The target is a MoaD/ThiS family protein from a Desulfurococcaceae archaeon: MVKVRVTYIGSLADVLGLHTEVIEISSDNAVITVGELIKFLCLTRPSFKTFMGSVPLLHVFIDDKEASASDTLKEGDKVTLMPPLYEGG

The starting binder is a 122-residue nanobody: QVQLVESGGGLVQAGGSLRLSCAASGRTESISAMGWFRQAPGKERDIVAAIIVSSNGTYYADSVKGRFTISRDNAKNTVYLQMNSLKPEDTAVYYCNALLDPDDGGYFENSWGQGTQVTVSS

The site on the target spans a strand (Glu24 to Ser26), the following loop, and a helical surface from Glu36 to Gly53, where nonpolar Phe40, Cys42 and Leu43 lie among charged Glu36, Lys39 and Lys49. The binder's CDR2 meets the strand, Glu36 and Phe40, CDR1 touches Lys39, and CDR3 reaches from Lys39 to Gly53. Numbering is sequential along each chain and follows no antibody scheme. All structures and effects on binding here are computed judgments of a modelled interface, with nothing measured.

## Mutant 1: A33L

Binder Ala33, in CDR1, only grazes target Leu43. When A33L is introduced into the starting design, predicted binding declines sharply. No reliable pose emerges, so there are no new contacts to read, though leucine may be too large for the space. Ala33 stays.

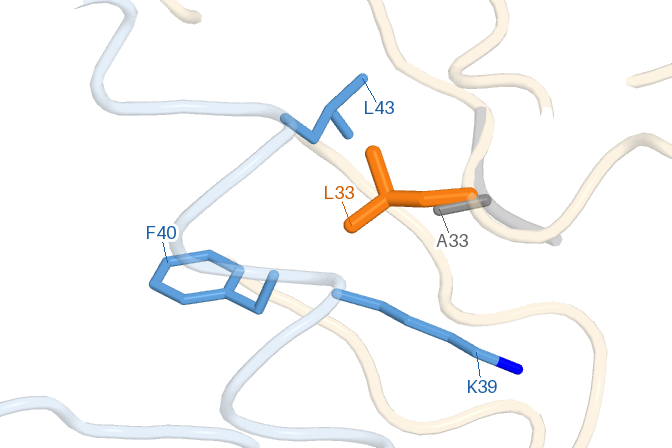
A33L laid onto the earlier pose, with the old side chain gray, the new one orange, and target Lys39, Phe40 and Leu43 blue. The close-ups each come from a single predicted structure, whose polar contacts are dashed; the text follows the consensus of the predictions, so the two can differ.

## Mutant 2: F108Y

In the binder's CDR3, Phe108 rests against target Lys39, Cys42 and Lys49. For predicted binding, F108Y is inconsequential. Tyrosine keeps the same partners and adds no hydrogen bond, suggesting that the shared ring does the work. Phe108 is retained.

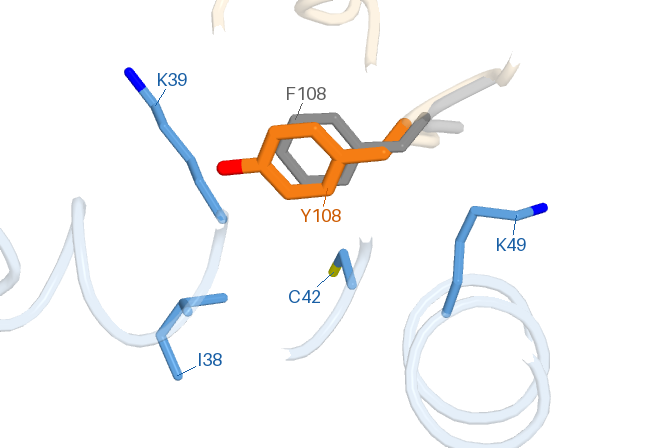
F108Y beside target Ile38, Lys39, Cys42 and Lys49.

## Mutant 3: T58Y

Binder Thr58, in CDR2, hydrogen-bonds to the backbone of target Ser26 through both its backbone and its side chain. The computed outcome of T58Y for engagement of the target is essentially no change. Tyrosine preserves the backbone pairing, lies against target Ser26 and Ser27, and bonds to Asp28. The threonine hydroxyl's bond goes, however, and binder Ala50 leaves target Phe40, so gains and losses may cancel. Thr58 stays.

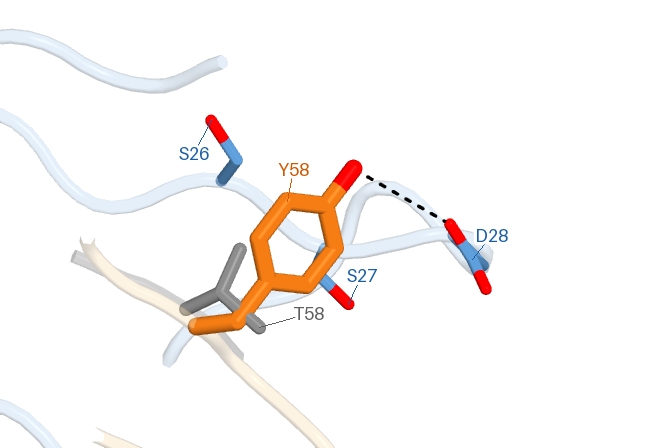
T58Y with target Ser26, Ser27 and Asp28.

## Mutant 4: I52L

Ile52, in the binder's CDR2, leans on target Glu36. With I52L, the modelled complex seems more tightly bound. Leucine still meets Glu36 and also reaches target Ile25 and Phe40. Moving the branch one carbon farther from the backbone probably lets the same nonpolar bulk fit this hydrophobic patch better. This mutant becomes the running best.

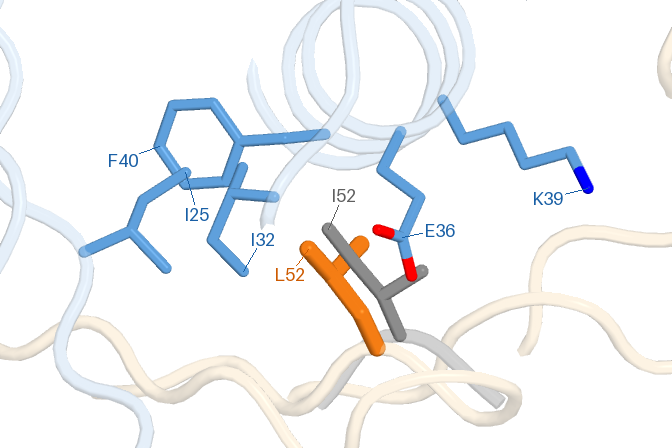
I52L among target Ile25, Ile32, Glu36, Lys39 and Phe40.

## Mutant 5: G57D/L99A

Binder Gly57, in CDR2, skims target Ile25, Ser26, Ser27 and Ile32, while Leu99, in CDR3, sits against target Lys39, Cys42 and Leu43. According to the prediction, G57D/L99A makes the binder far worse at holding the target, and it cannot be placed with confidence. Aspartate may force a charge into a close space, and alanine may leave a cavity, but the effects cannot be separated. Neither is kept.

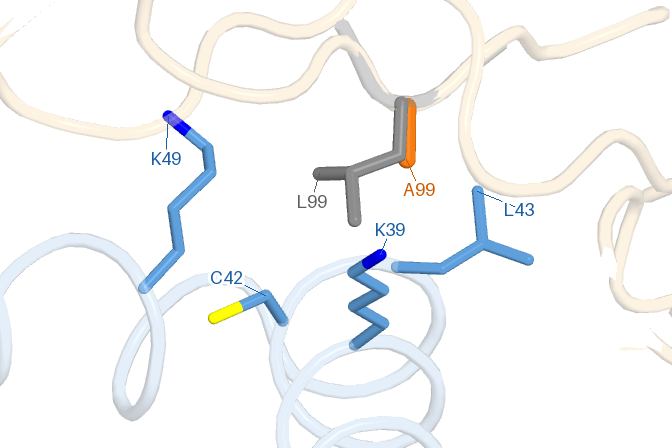
L99A laid onto the earlier pose, near target Lys39, Cys42, Leu43 and Lys49.

## Mutant 6: S32W/Y107A

Binder Ser32, in CDR1, touches target Lys39, and Tyr107, in CDR3, lies on target Gly53 and bonds to its backbone. When S32W/Y107A is introduced into the running best, predicted binding falls steeply. The pose is too uncertain to interpret. Crowding by tryptophan, loss of the tyrosine ring, or both could be responsible, and the pair is dropped.

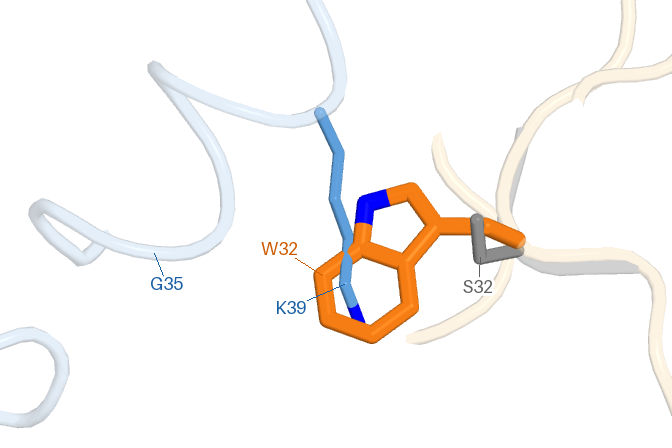
S32W laid onto the earlier pose, near target Gly35 and Lys39.

## Mutant 7: L52Y

Binder Leu52 contacts target Ile25, Glu36 and Phe40. For predicted binding, L52Y is very harmful, leaving no dependable model of the complex. A long, rigid ring with a polar tip plausibly cannot fit where leucine does. Leu52 stays.

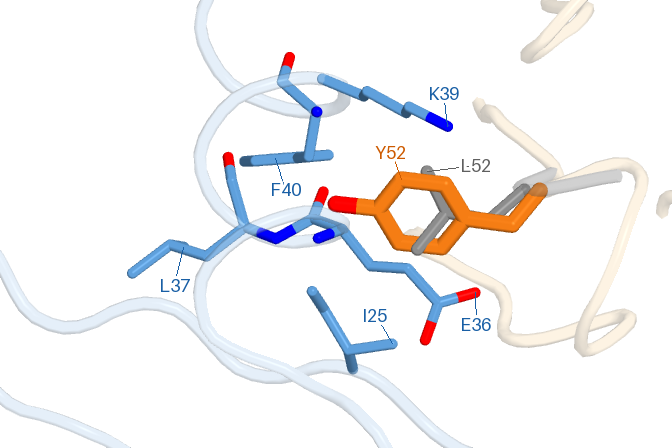
L52Y laid onto the earlier pose, among target Ile25, Glu36, Lys39 and Phe40.

## Mutant 8: S32E/N110S

Binder Ser32 touches target Lys39, and Asn110, in CDR3, rests on target Lys49. The predicted outcome of S32E/N110S for engagement of the target is an improvement. Glu32 adds a salt bridge to Lys39, while Ser110 hardly reaches Lys49. Binder Leu52 gains contact with target Lys39, and binder Tyr107 with target Cys42. Binder Ala50, Ser54 and Phe108 lose their respective links to target Phe40, Glu36 and Lys49. Charge pairing is a plausible explanation, but neither mutation is tested alone. Both carry forward.

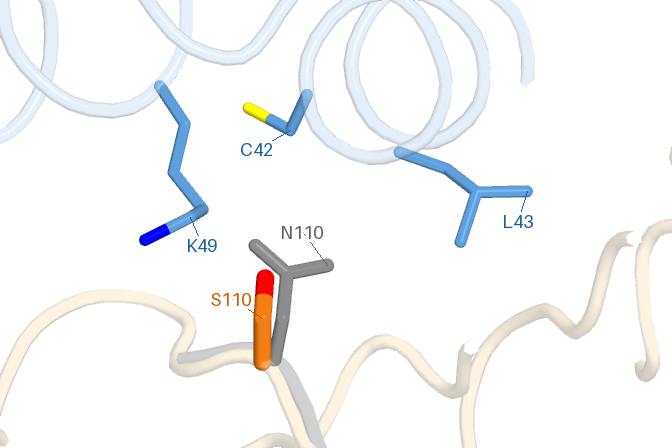
N110S beside target Cys42, Leu43 and Lys49.

## Mutant 9: S110T

Binder Ser110 makes only glancing contact with target Lys49. With S110T, the modelled complex seems more tightly bound. Threonine settles against Lys49, probably because its extra methyl group suits the hydrocarbon stem of lysine. Binder Asn97 also gains a hydrogen bond to the backbone of target Leu43. Thr110 joins the running best.

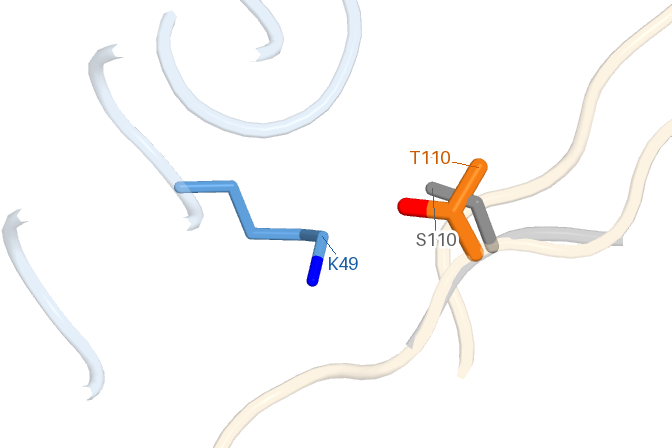
S110T next to target Lys49.

## Mutant 10: L52I

Binder Leu52 now touches target Ile25, Glu36, Lys39 and Phe40. According to the prediction, reverting it with L52I makes the binder worse at holding the target. Isoleucine keeps Glu36 and Phe40 but loses Ile25 and Lys39. Binder Ser54 regains its hydrogen bond to target Glu36, which apparently cannot offset the poorer fit. Leu52 is retained.

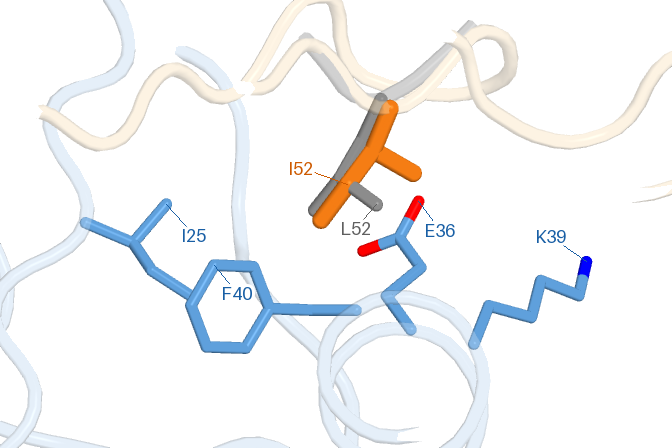
L52I among target Ile25, Glu36, Lys39 and Phe40.

## Mutant 11: L52I/G57H

Binder Leu52 spans target Ile25, Glu36, Lys39 and Phe40, while Gly57 brushes the target's strand and loop. When L52I/G57H is introduced into the running best, computed binding declines greatly. Histidine presses on target Ile25, Ser27, Ile32 and Phe40 and hydrogen-bonds to Ser27 and Glu36. Binder Ser55 loses its backbone bonds with those same residues, Ser27 and Glu36, and Ile52 holds only target Lys39 and Phe40. The new ring may unseat CDR2, despite added packing elsewhere. Neither mutation is kept.

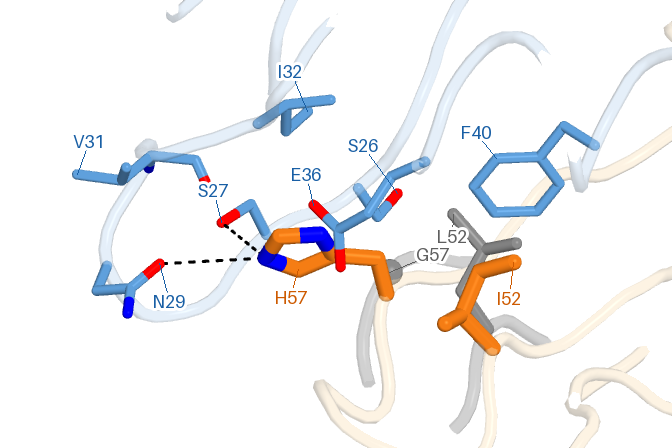
L52I/G57H with target Ser26, Ser27, Ile32, Glu36 and Phe40.

## Mutant 12: L52F

Binder Leu52 links target Ile25 on the strand with helical Glu36, Lys39 and Phe40. For predicted binding, L52F is strongly harmful. Phenylalanine keeps all but Glu36, and binder Ala33 loses the packing it has by now acquired on target Leu43. Since tyrosine also fares badly here, the likely problem is the bulk and shape of the ring. Leu52 stays.

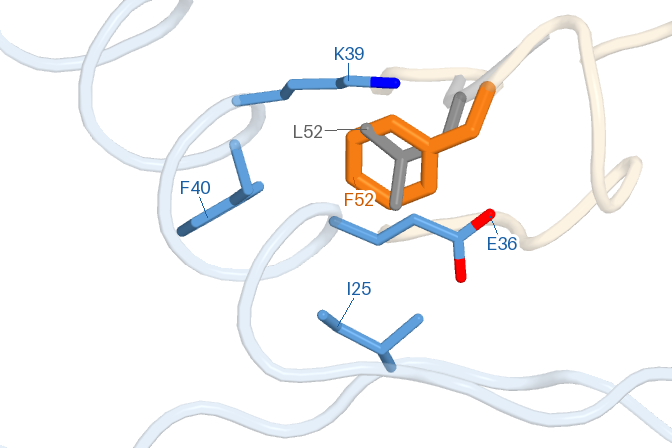
L52F among target Ile25, Glu36, Lys39 and Phe40.

## Mutant 13: G57H

Binder Gly57 lightly touches target Ile25, Ser26, Ser27 and Ile32. The computed outcome of G57H alone for engagement of the target is a loss. Histidine makes the same contacts as in mutant 11, while binder Leu52 loses target Ile25 and Lys39, and binder Ser55 loses its backbone bond with target Ser27. Binder Leu99 gains target Lys49, but histidine seems to win its place at its neighbours' expense. Gly57 remains.

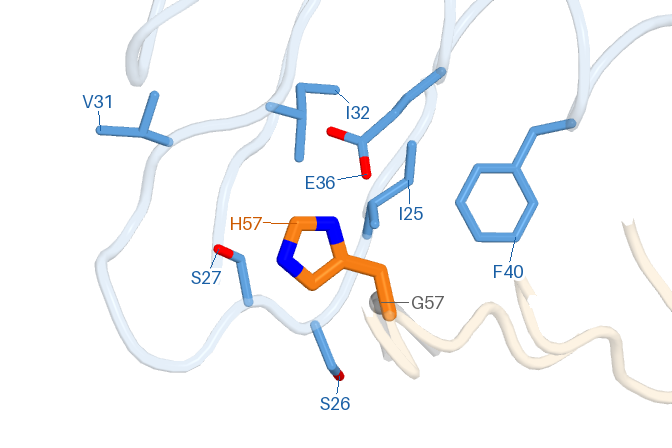
G57H among target Ile25, Ser27, Ile32, Glu36 and Phe40.

## Mutant 14: A33L/G57H

Binder Ala33 sits against target Leu43, and Gly57 skims the target's strand and loop. With A33L/G57H, the modelled complex seems much more loosely bound, and no trustworthy pose is found. Each mutation is also unfavorable alone, consistent with little spare room at either position. The running best is unchanged.

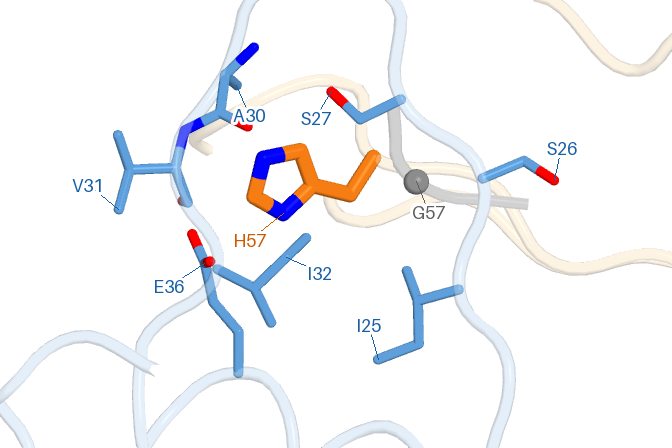
G57H beside target Ile25, Ser26, Ser27, Ile32 and Glu36.

## Mutant 15: L52I/Y107Q

Binder Leu52 contacts target Ile25, Glu36, Lys39 and Phe40, and Tyr107 now covers target Cys42, Met52 and Gly53. According to the prediction, L52I/Y107Q makes the binder worse at holding the target. Ile52 retains only Glu36. Gln107 touches Gly53 and bonds to its backbone but gives up the sulfur-containing pair. Reduced nonpolar packing is the likely cause, although L52I alone is already a loss, leaving glutamine's share unclear. Both are set aside.

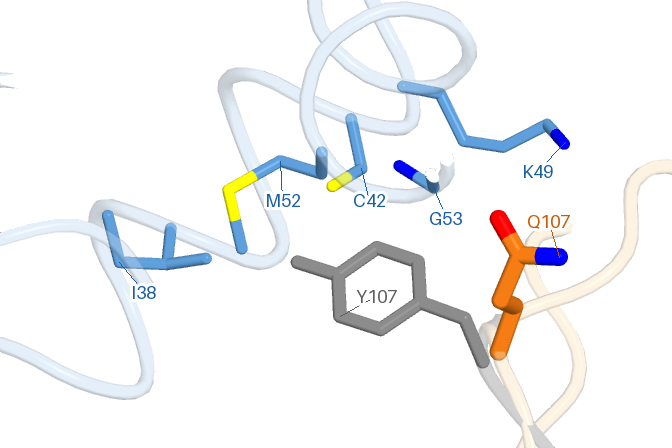
Y107Q near target Cys42, Lys49, Met52 and Gly53.

## Mutant 16: E32Q/T58Y

Binder Glu32 forms a salt bridge with target Lys39, and Thr58 pairs with the backbone of target Ser26. When E32Q/T58Y is introduced into the running best, predicted binding holds steady. Gln32 stays against Lys39 with a neutral hydrogen bond, and Tyr58 keeps the backbone pairing while bonding to target Asp28. Binder Ser55 gains packing on target Glu36, and binder Leu52 loses target Ile25. A hydrogen bond may suffice at position 32, or tyrosine may compensate for the lost charge. The pair is not adopted.

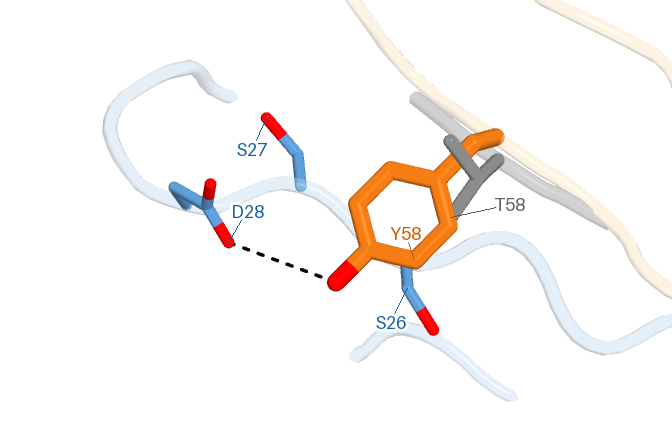
T58Y alongside target Ser26, Ser27 and Asp28.

## Mutant 17: L52I/F108Y

Binder Leu52 meets target Ile25, Glu36, Lys39 and Phe40, while Phe108 rests on target Lys39 and Cys42. For predicted binding, L52I/F108Y is harmful. Tyr108 keeps the partners of phenylalanine, whereas Ile52 again loses Ile25 and Lys39. The earlier single mutants point to L52I as the probable cause. Neither mutation is kept.

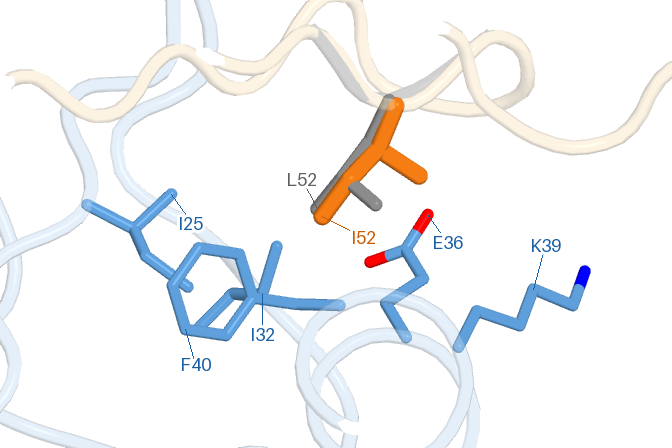
L52I with target Ile25, Ile32, Glu36, Lys39 and Phe40.

## The resulting design

The overall best is mutant 9, which carries S32E/I52L/N110T relative to the start. Its interface is modelled with confidence, and its predicted binding is far better than that of the starting design.

Its sequence is: QVQLVESGGGLVQAGGSLRLSCAASGRTESIEAMGWFRQAPGKERDIVAAILVSSNGTYYADSVKGRFTISRDNAKNTVYLQMNSLKPEDTAVYYCNALLDPDDGGYFETSWGQGTQVTVSS

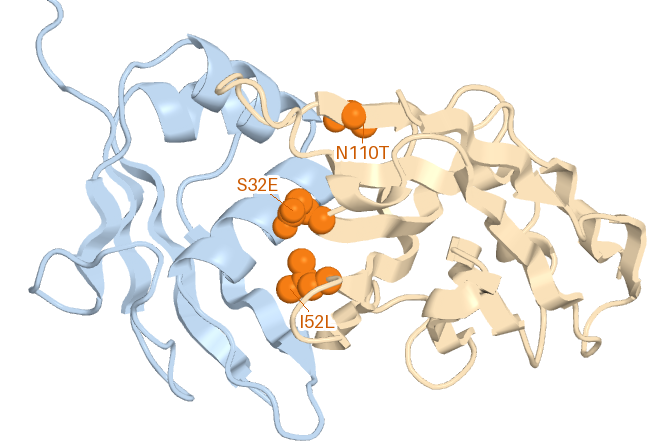
The whole final complex, with the target pale blue, the binder pale orange, and side chains that differ from the start as orange spheres.

The predictions favor a binder that lays closely fitted nonpolar side chains along the target's helical surface. The clearest preference is leucine at binder position 52, against target Ile25, Glu36, Lys39 and Phe40. Near the target's lysines, they favor threonine over serine at 110, beside Lys49, and are compatible with glutamate or glutamine at 32, beside Lys39, although both are tested only in pairs.

Binder Leu99, Tyr107 and Phe108 cover the area around target Cys42 and are sensible to preserve, though the evidence at 99 and 107 comes from double mutants. Tyrosine is tolerated at 108, and also at 58, where the backbone pairing with target Ser26 persists. Binder Tyr59 on target Phe40, Lys65 on target Glu24, Asn97 on target Leu43, and Phe37 and Ile47 on target Thr44 also line the interface but are never varied.

The predictions argue against isoleucine and especially aromatic rings at 52, and against enlarging Ala33 or Gly57. Extra contacts are not expected to help when, as with His57, they displace the packing and backbone hydrogen bonds that CDR2 already makes.